The target is a DUF1893 domain-containing protein from an Oscillospiraceae bacterium.

Target sequence: MSVNLTKAREILAGGGFTFAAFNGETALTDDRRGVKPLLDILDRGETLRGFSAADKVVGKAAAFLYVLLDVNEIYADVISGHALSVLEEHNVHAEYSVLTEAVKNRAGTGFCPMETAVLGENVPESALEKIRAEIIELSRNKN

Starting nanobody, numbered sequentially rather than by an antibody scheme: QVQLVESGGGLVQPGRSLRLSCAASGYDISEYRAAWYRQAPGKQRELVASINSRGITSYADSVKGRFTISRDNGKNTVYLQMNSLKPEDTAVYYCNVFVGRYWGQGTQVTVSS

In silico complex, binder last:
């Protein structure tokens, strides 16, 4: 485990964060669930080049976003097998505590809607369009 | 401002090859993810290939094994080598740099007998 990844993991564990990243100088943190922290970075036209990221839960959608953001490496408390396959295919080093088949919804009764929305995707840019569409749909249905 | 100029399109017979170039000016694109998209008449623009700053590539299934994306950072240029061209590859091909969302004007590729 690199020095930057160790530091990103410490930051994640030390606060109420869902996402932390470190590049040797700058730390990024976010406490929002799901893919919104990663989408916001991408929508600002920024990258994670040079960063090691630590994340609470990495599903397939988050994995595609990490690839698009050009992250150096990640650690996940929980990672799905689908996410791991995406990261391996795109040569992003991943470490994790728990490997699961897929990311579940909060009730534990099925897959997370975001995981379902991208299960059929193999190309990061195509997955991004599905991710954006699903974010809009989830915000309309949240109540 | 980043300006992207595509070139290398044309009319070719099926089975032939073309090489597209995307020359960038106004900014160094070597640190950014670049991509080729295409749009056929009446269809939505679709990803063809992408390449990140470290040279890791991704391809649409329809072109995998036939097309190769590459970059030459010394020339600030991205390429698309298109081999074994088929009529269904007929489209306007666009260069894109994701950071800042810059697009070129496009170059027409027509594959026809």
């Amino acid at each position: 485990m690199s020095v930057n990844l160790t530091k990103a993991r410490e930051i994640l564990a030390g606060g109420g964060f869902t996402f932390a990243a470190f590049n040797g100088e700058t730390a990024l943190t976010d406490d929002r669930r799901g893919v919104k922290p990663l989408l916001d970075i991408l929508d600002r036209g920024e990258t994670l080049r040079g960063f090691s990221a630590a994340d609470k839960v990495v599903g397939k959608a988050a994995a595609f976003l990490y690839v698009l953001l050009d992250v150096n490496e990640i650690y996940a408390d929980v990672i799905s097998g689908h996410a791991l396959s995406v990261l391996e295919e795109h040569n992003v080093h991943a470490e994790y505590s728990v490997l699961t088949e897929a990311v579940k919804n909060r009730a534990g009764t099925g897959f997370c809607p975001m995981e379902t929305a991208v299960l059929g995707e193999n190309v990061p840019e195509s997955a991004l369009e599905k991710i954006r569409a699903e974010i809009i749909e989830l915000s309309r249905n949240k109540n | 401002q980043v300006q992207l100029v595509e070139s290398g399109g044309g009319l070719v017979q099926p089975g032939r090859s073309l090489r597209l170039s995307c020359a960038a000016s106004g900014y160094d694109i070597s640190e950014y993810r670049a991509a080729w998209y295409r749009q056929a008449p009446g269809k939505q623009r679709e990803l063809v290939a992408s390449i990140n700053s470290r040279g890791i590539t991704s391809y649409a299934d329809s072109v995998k094994g036939r097309f190769t994306i590459s970059r030459d950072n010394g020339k600030n240029t991205v390429y698309l080598q298109m081999n074994s061209l088929k009529p269904e590859d007929t489209a306007v091909y666009y260069c894109n740099v994701f950071v800042g969302r810059y697009w070129g004007q496009g170059t027409q590729v027509t594959v026809s007998s």

All structures and binding effects described here come from computation, not experiment.

The first round puts isoleucine in place of Ser53 in the nanobody's CDR2, and is predicted to diminish binding. The serine hydrogen-bonds to the target's Asp70, which an isoleucine side chain cannot do. That loss may be the cost, though the variant cannot be placed reliably on the target.

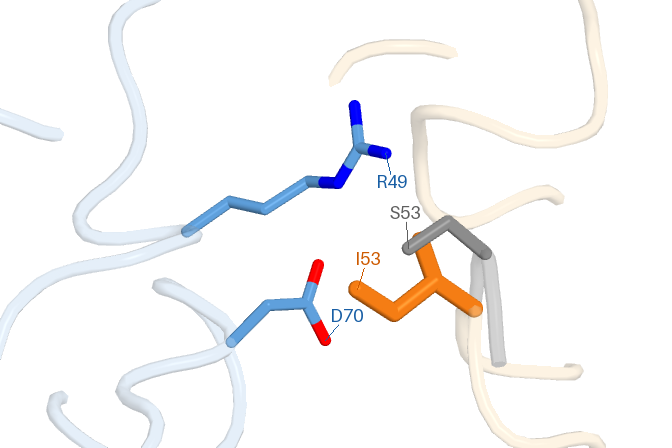
Isoleucine (new, orange) in place of Ser53 (old, gray), with the target's Arg49 and Asp70 (blue). The close-ups each come from a single predicted structure, whose polar contacts are dashed; only those that persist from model to model count as bonds in the text.

With valine in place of Arg54 and threonine in place of Ile56, predicted binding is reduced. In the parent sequence, Arg54 forms a salt bridge with target Asp70 and hydrogen-bonds to the backbone of target Val71, while Ile56 rests against target His90. The new contacts are uncertain, but the swaps remove both a complementary charge and some nonpolar surface.

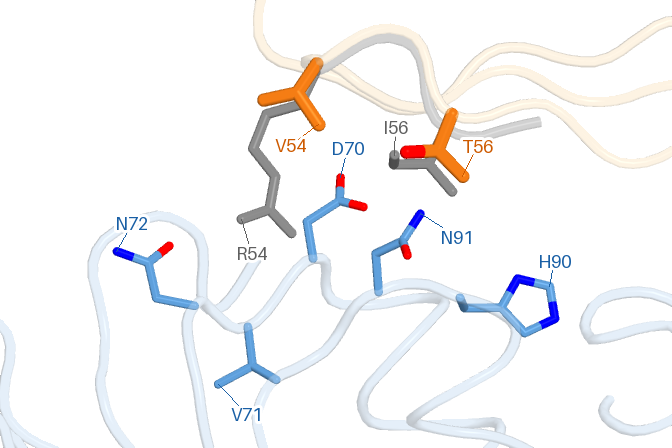
Valine and threonine in place of Arg54 and Ile56, with target Asp70, Val71 and His90.

Glutamate in place of Ile56, together with arginine in place of Tyr59, is predicted to be deleterious. Tyr59 only grazes target Val123, so trading Ile56's packing against target His90 for a charge is the likelier cause. Without a dependable model of the complex, that remains a guess.

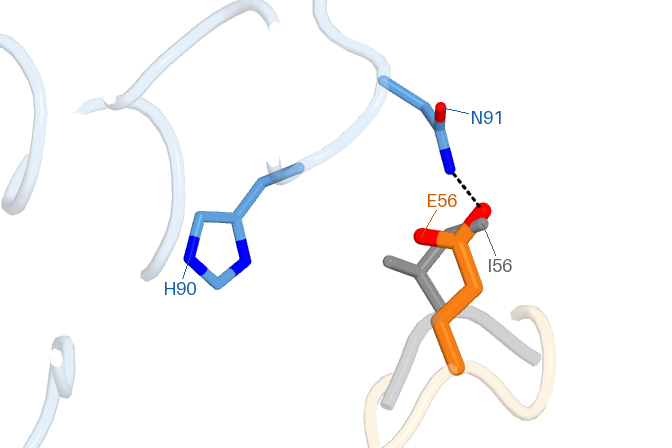
Glutamate in place of Ile56, with target His90 and Asn91.

Next comes tyrosine in place of Ser58, and the predicted effect is negative. This CDR2 serine sits at the edge of contact with the target's His90, Val123 and Pro124. An aromatic ring may be too large for that space, although no clear binding mode emerges to confirm it.

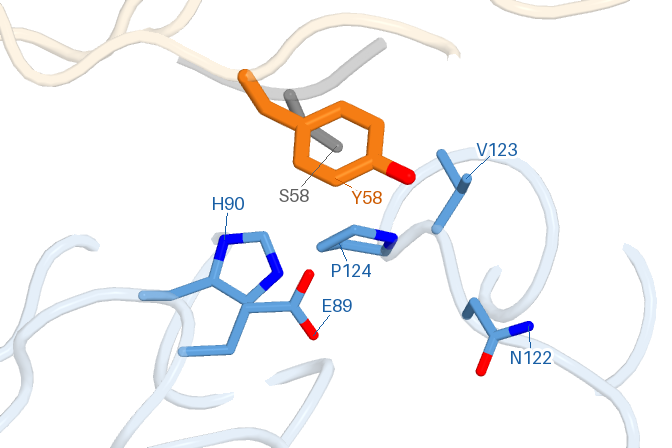
Tyrosine in place of Ser58, with target His90, Val123 and Pro124.

In CDR3, leucine in place of Arg101 is expected to give a weaker binder. The arginine only brushes target Asp43, and the variant's position on the target is unresolved, so the contacts explain little.

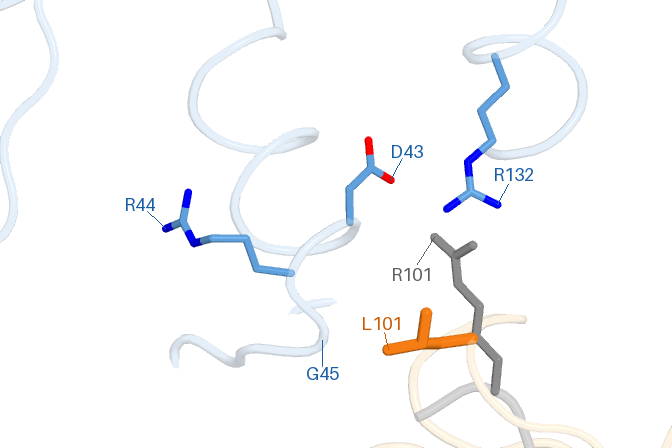
Leucine in place of Arg101, with target Asp43, Arg44, Gly45 and Arg132.

Glutamine in place of Arg101 is predicted to be neutral, and the starting design remains the parent sequence. Glutamine makes no lasting contact, so arginine's charge near target Asp43 seems dispensable. Set beside leucine, this suggests that the position simply prefers a polar residue.

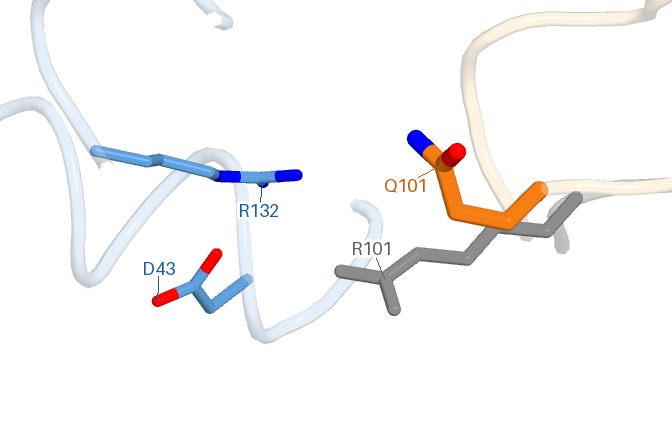
Glutamine in place of Arg101, with target Asp43 and Arg132.

In CDR1, arginine in place of Glu31 and glutamate in place of Tyr32 are predicted to boost binding greatly. The salt bridge to target Arg49 moves from position 31 to position 32, where tyrosine had no stable contact. Arg31 lies against Arg49 and makes a backbone hydrogen bond to it, despite their like charges, while the binder's Ser53 loses its bond to target Asp70. The acid may be better placed at 32, where it could also offset the repulsion between the arginines, but neither swap is tested alone. Both enter the parent sequence.

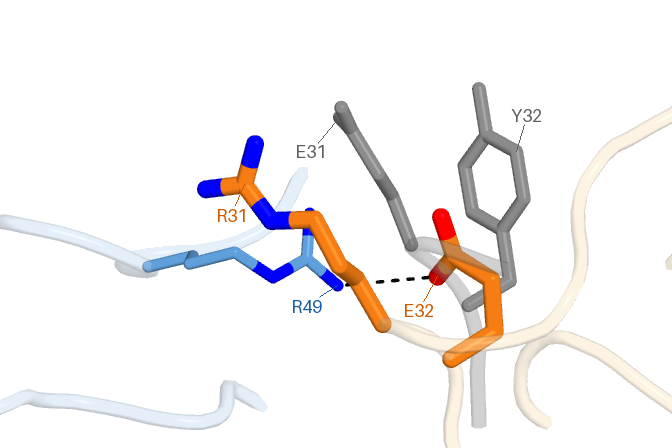
Arginine and glutamate in place of Glu31 and Tyr32, with target Arg49.

Glycine in place of Ala35 leaves predicted binding essentially unchanged and is not kept. A marginal contact with target Glu125 disappears, as does the packing of the binder's Val99 against target Leu42, apparently at little cost.

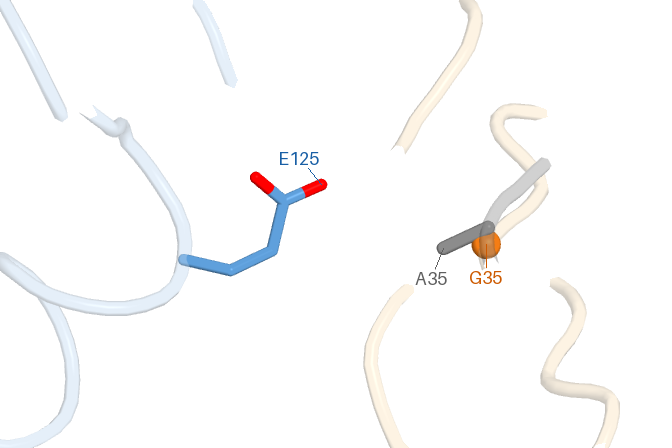
Glycine in place of Ala35, with target Glu125.

With lysine in place of Arg31 and tyrosine in place of Glu32, predicted binding is sharply reduced. Lys31 only skims the target's Arg49 and Asp70, and Tyr32 leans on target Thr47, leaving no salt bridge from this pair to Arg49. The binder's Ser53 gains hydrogen bonds to Arg49 and Asp70, but these seem a poor substitute.

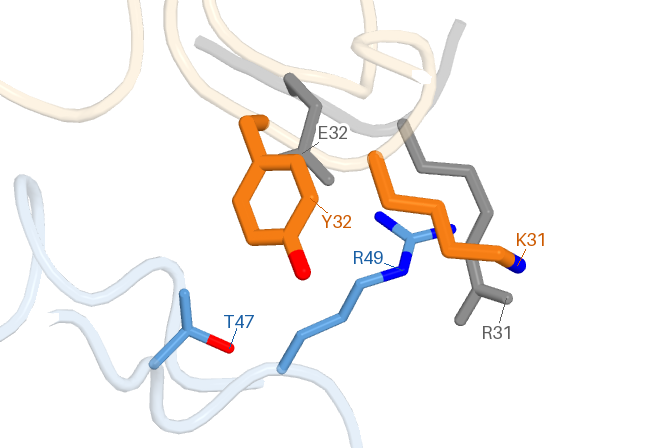
Lysine and tyrosine in place of Arg31 and Glu32, with target Thr47 and Arg49.

A variant with tryptophan in place of Glu32 and glutamine in place of Arg101 is expected to be a much weaker binder. Its contacts cannot be assigned, but tryptophan cannot keep the salt bridge to target Arg49. Arg101 hardly reaches target Gly45, and glutamine there was neutral earlier, so suspicion falls on the loss of Glu32.

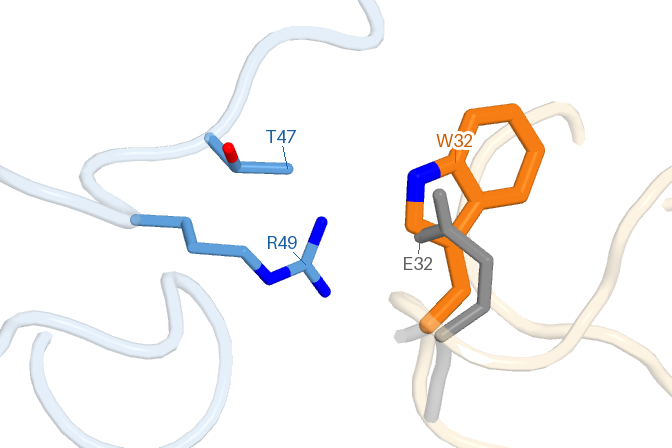
Tryptophan in place of Glu32, with target Thr47 and Arg49.

Serine in place of Asn52 is predicted to be beneficial and joins the parent sequence. Asn52 hydrogen-bonds to target Asp70 in the starting design, but by now it has no persistent contact, and neither does the serine. The binder's Ser58, however, settles against target Val123. The effect may be indirect, with a smaller side chain letting CDR2 sit closer.

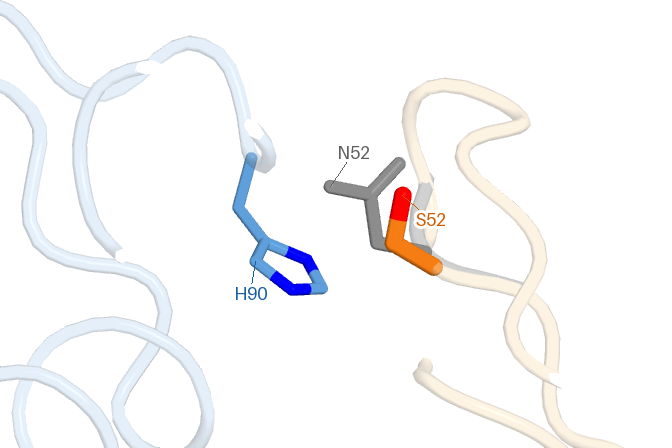
Serine in place of Asn52, with target His90.

For asparagine in place of Glu32 plus tyrosine in place of Ser58, the predicted effect is strongly negative. No trustworthy complex results, and either swap could contribute. Asparagine lacks the charge that pairs with target Arg49, and tyrosine, already unfavorable alone, adds bulk where serine meets target Val123.

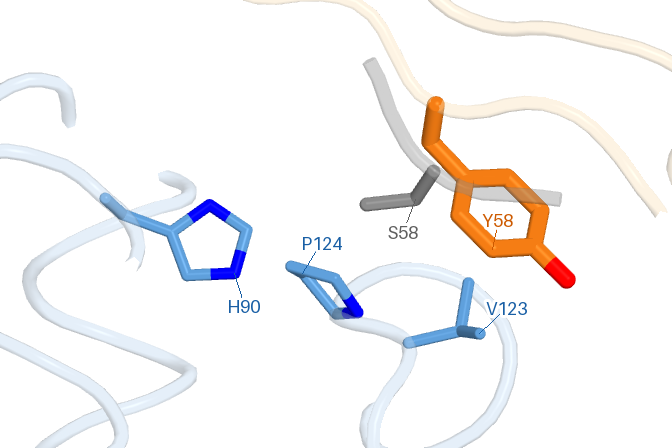
Tyrosine in place of Ser58, with target His90, Val123 and Pro124.

Tyrosine in place of Ile56 is predicted to diminish binding severely. Where isoleucine sits against target His90, tyrosine instead contacts and hydrogen-bonds to target Asn91, and the binder's Ser53 regains its bond to target Asp70. The fit against His90 appears to be worth more than these bonds, perhaps because surface polar groups are already well satisfied by water.

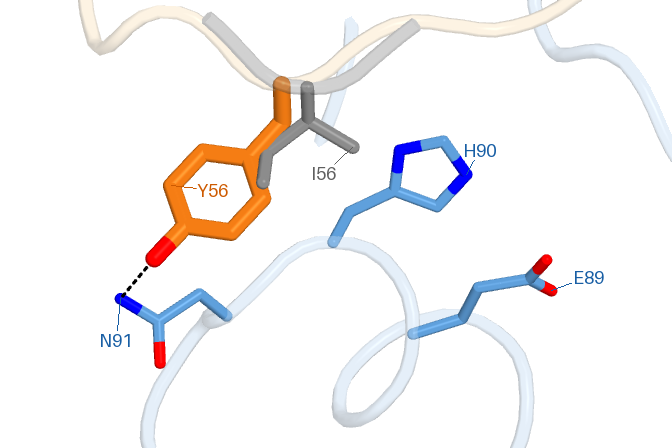
Tyrosine in place of Ile56, with target Glu89, His90 and Asn91.

The next round combines glutamine in place of Arg54 with arginine in place of Tyr59, and predicted binding is about the same. Gln54 gives up the salt bridge to target Asp70 and the hydrogen bonds to the backbone of target Val71 and Asn91, retaining only a light touch on Asn91. Position 59 grazes target Val123 either way. Arg54 may matter less than its contacts suggest, unless Arg59 compensates. Neither swap is kept.

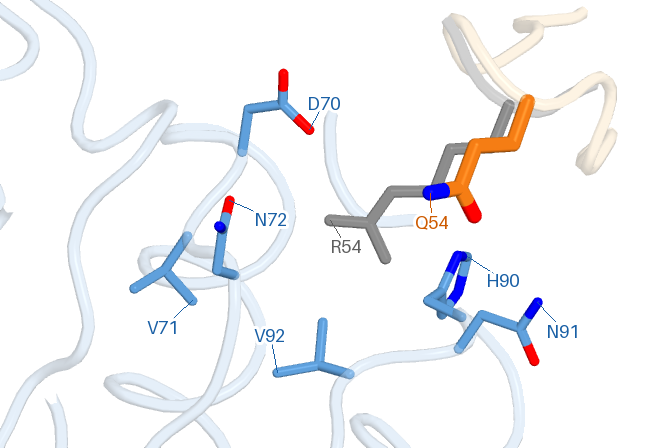
Glutamine in place of Arg54, with target Asp70, Val71 and Asn91.

Arginine in place of Ser50, with lysine in place of Arg101, is predicted to be highly deleterious. Ser50 hydrogen-bonds to target Glu125, whereas Arg101 is peripheral, just reaching target Gly45. Arginine could pair with a glutamate in principle, but is probably too long for a gap that serine spans. The variant yields no reliable structure to check this.

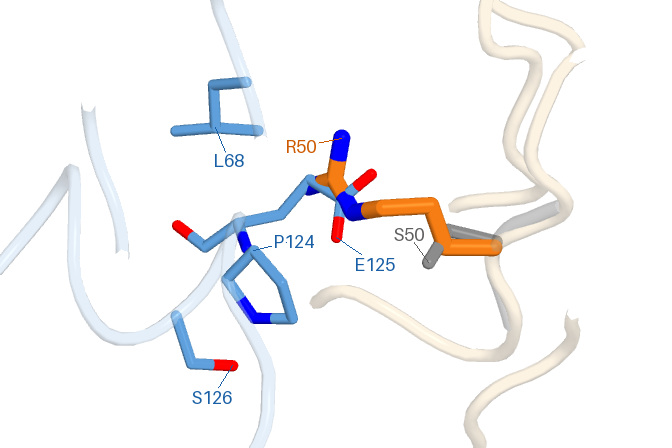
Arginine in place of Ser50, laid onto the parent's pose, with target Leu68, Pro124, Glu125 and Ser126.

Lysine in place of Arg33 and phenylalanine in place of Ile56 are expected to make a far weaker binder. Arg33 lies across the target's Leu68, Pro124 and Glu125 and forms a salt bridge with Glu125. Lysine keeps the charge but lacks the flat guanidinium group, while phenylalanine, like tyrosine, may fit poorly against target His90. With the new contacts undefined, either could be responsible.

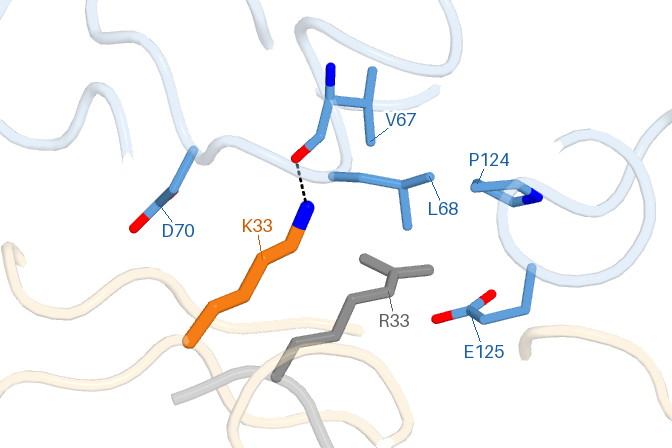
Lysine in place of Arg33, with target Leu68, Pro124 and Glu125.

With lysine in place of Ser53 and tyrosine in place of Ser58, predicted binding is greatly reduced. In the parent sequence, Ser53 is only just in reach of target Asp70, and Ser58 rests on target Val123. The variant finds no convincing orientation, and any attraction between lysine and Asp70 apparently fails to rescue a design carrying Tyr58.

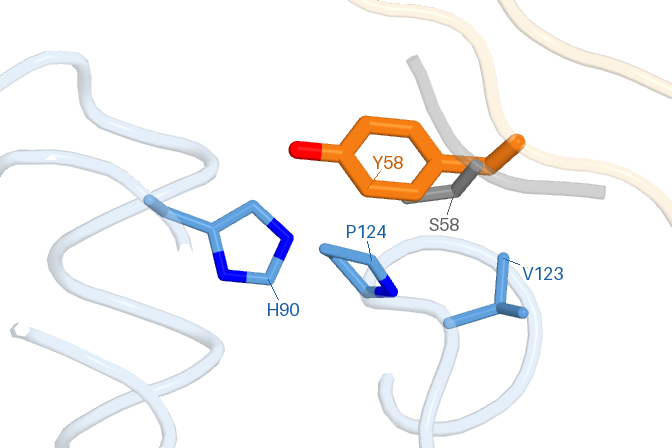
Tyrosine in place of Ser58, with target His90, Val123 and Pro124.

Aspartate in place of Ser58 and glycine in place of Phe98 are predicted to boost binding, and both are kept. Where serine packed only against target Val123, Asp58 fits against His90, Val123 and Pro124 and hydrogen-bonds to His90. In CDR3, Gly98 gives up the phenylalanine's contacts with target Gly45 and Thr47. A short hydrogen-bond acceptor plausibly suits the histidine, but removing the ring might also help, so the gain belongs to the pair.

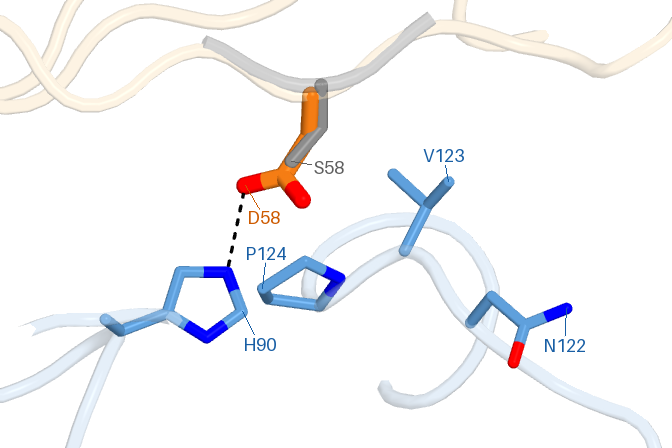
Aspartate in place of Ser58, with target His90, Asn122, Val123 and Pro124.

The best design carries Arg31, Glu32, Ser52, Asp58 and Gly98. Its interface is modelled with confidence, and it is expected to be a much stronger binder than the starting nanobody.

Final sequence: QVQLVESGGGLVQPGRSLRLSCAASGYDISRERAAWYRQAPGKQRELVASISSRGITDYADSVKGRFTISRDNGKNTVYLQMNSLKPEDTAVYYCNVGVGRYWGQGTQVTVSS

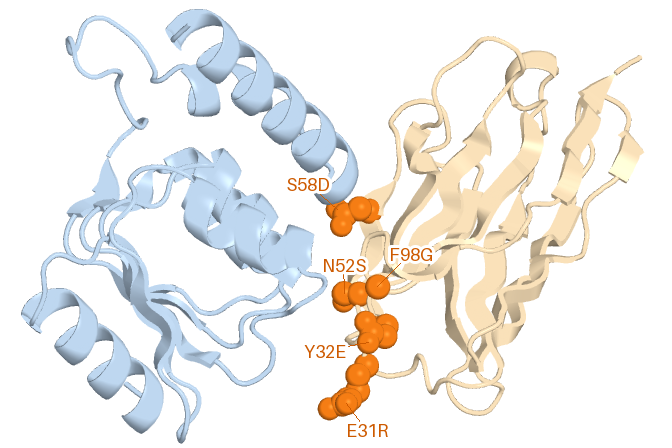
The final complex, with the target pale blue, the binder pale orange and side chains that differ from the start as orange spheres.

The predictions favor a binder that meets the target's Arg49 with glutamate at 32 and arginine at 31; every variant that gives up Glu32 fares much worse, though always alongside another swap. At target Glu125, they favor keeping arginine at 33 for the salt bridge and a small hydrogen-bonding residue at 50. The binder's framework residues Tyr37 and Leu47 also lie against Glu125, and its Val99 covers target Leu42 and Leu68, though those binder positions are never varied.

Around the target's His90, Val123 and Pro124, the preference is for compact CDR2 side chains: serine at 52, isoleucine at 56 and aspartate at 58, the last tested only with glycine at 98. The binder's Arg54 pairs with target Asp70 but may be replaceable. The predictions argue against aromatic rings at 56 or 58, a long side chain at 50, and hydrophobic residues at 53 or 101.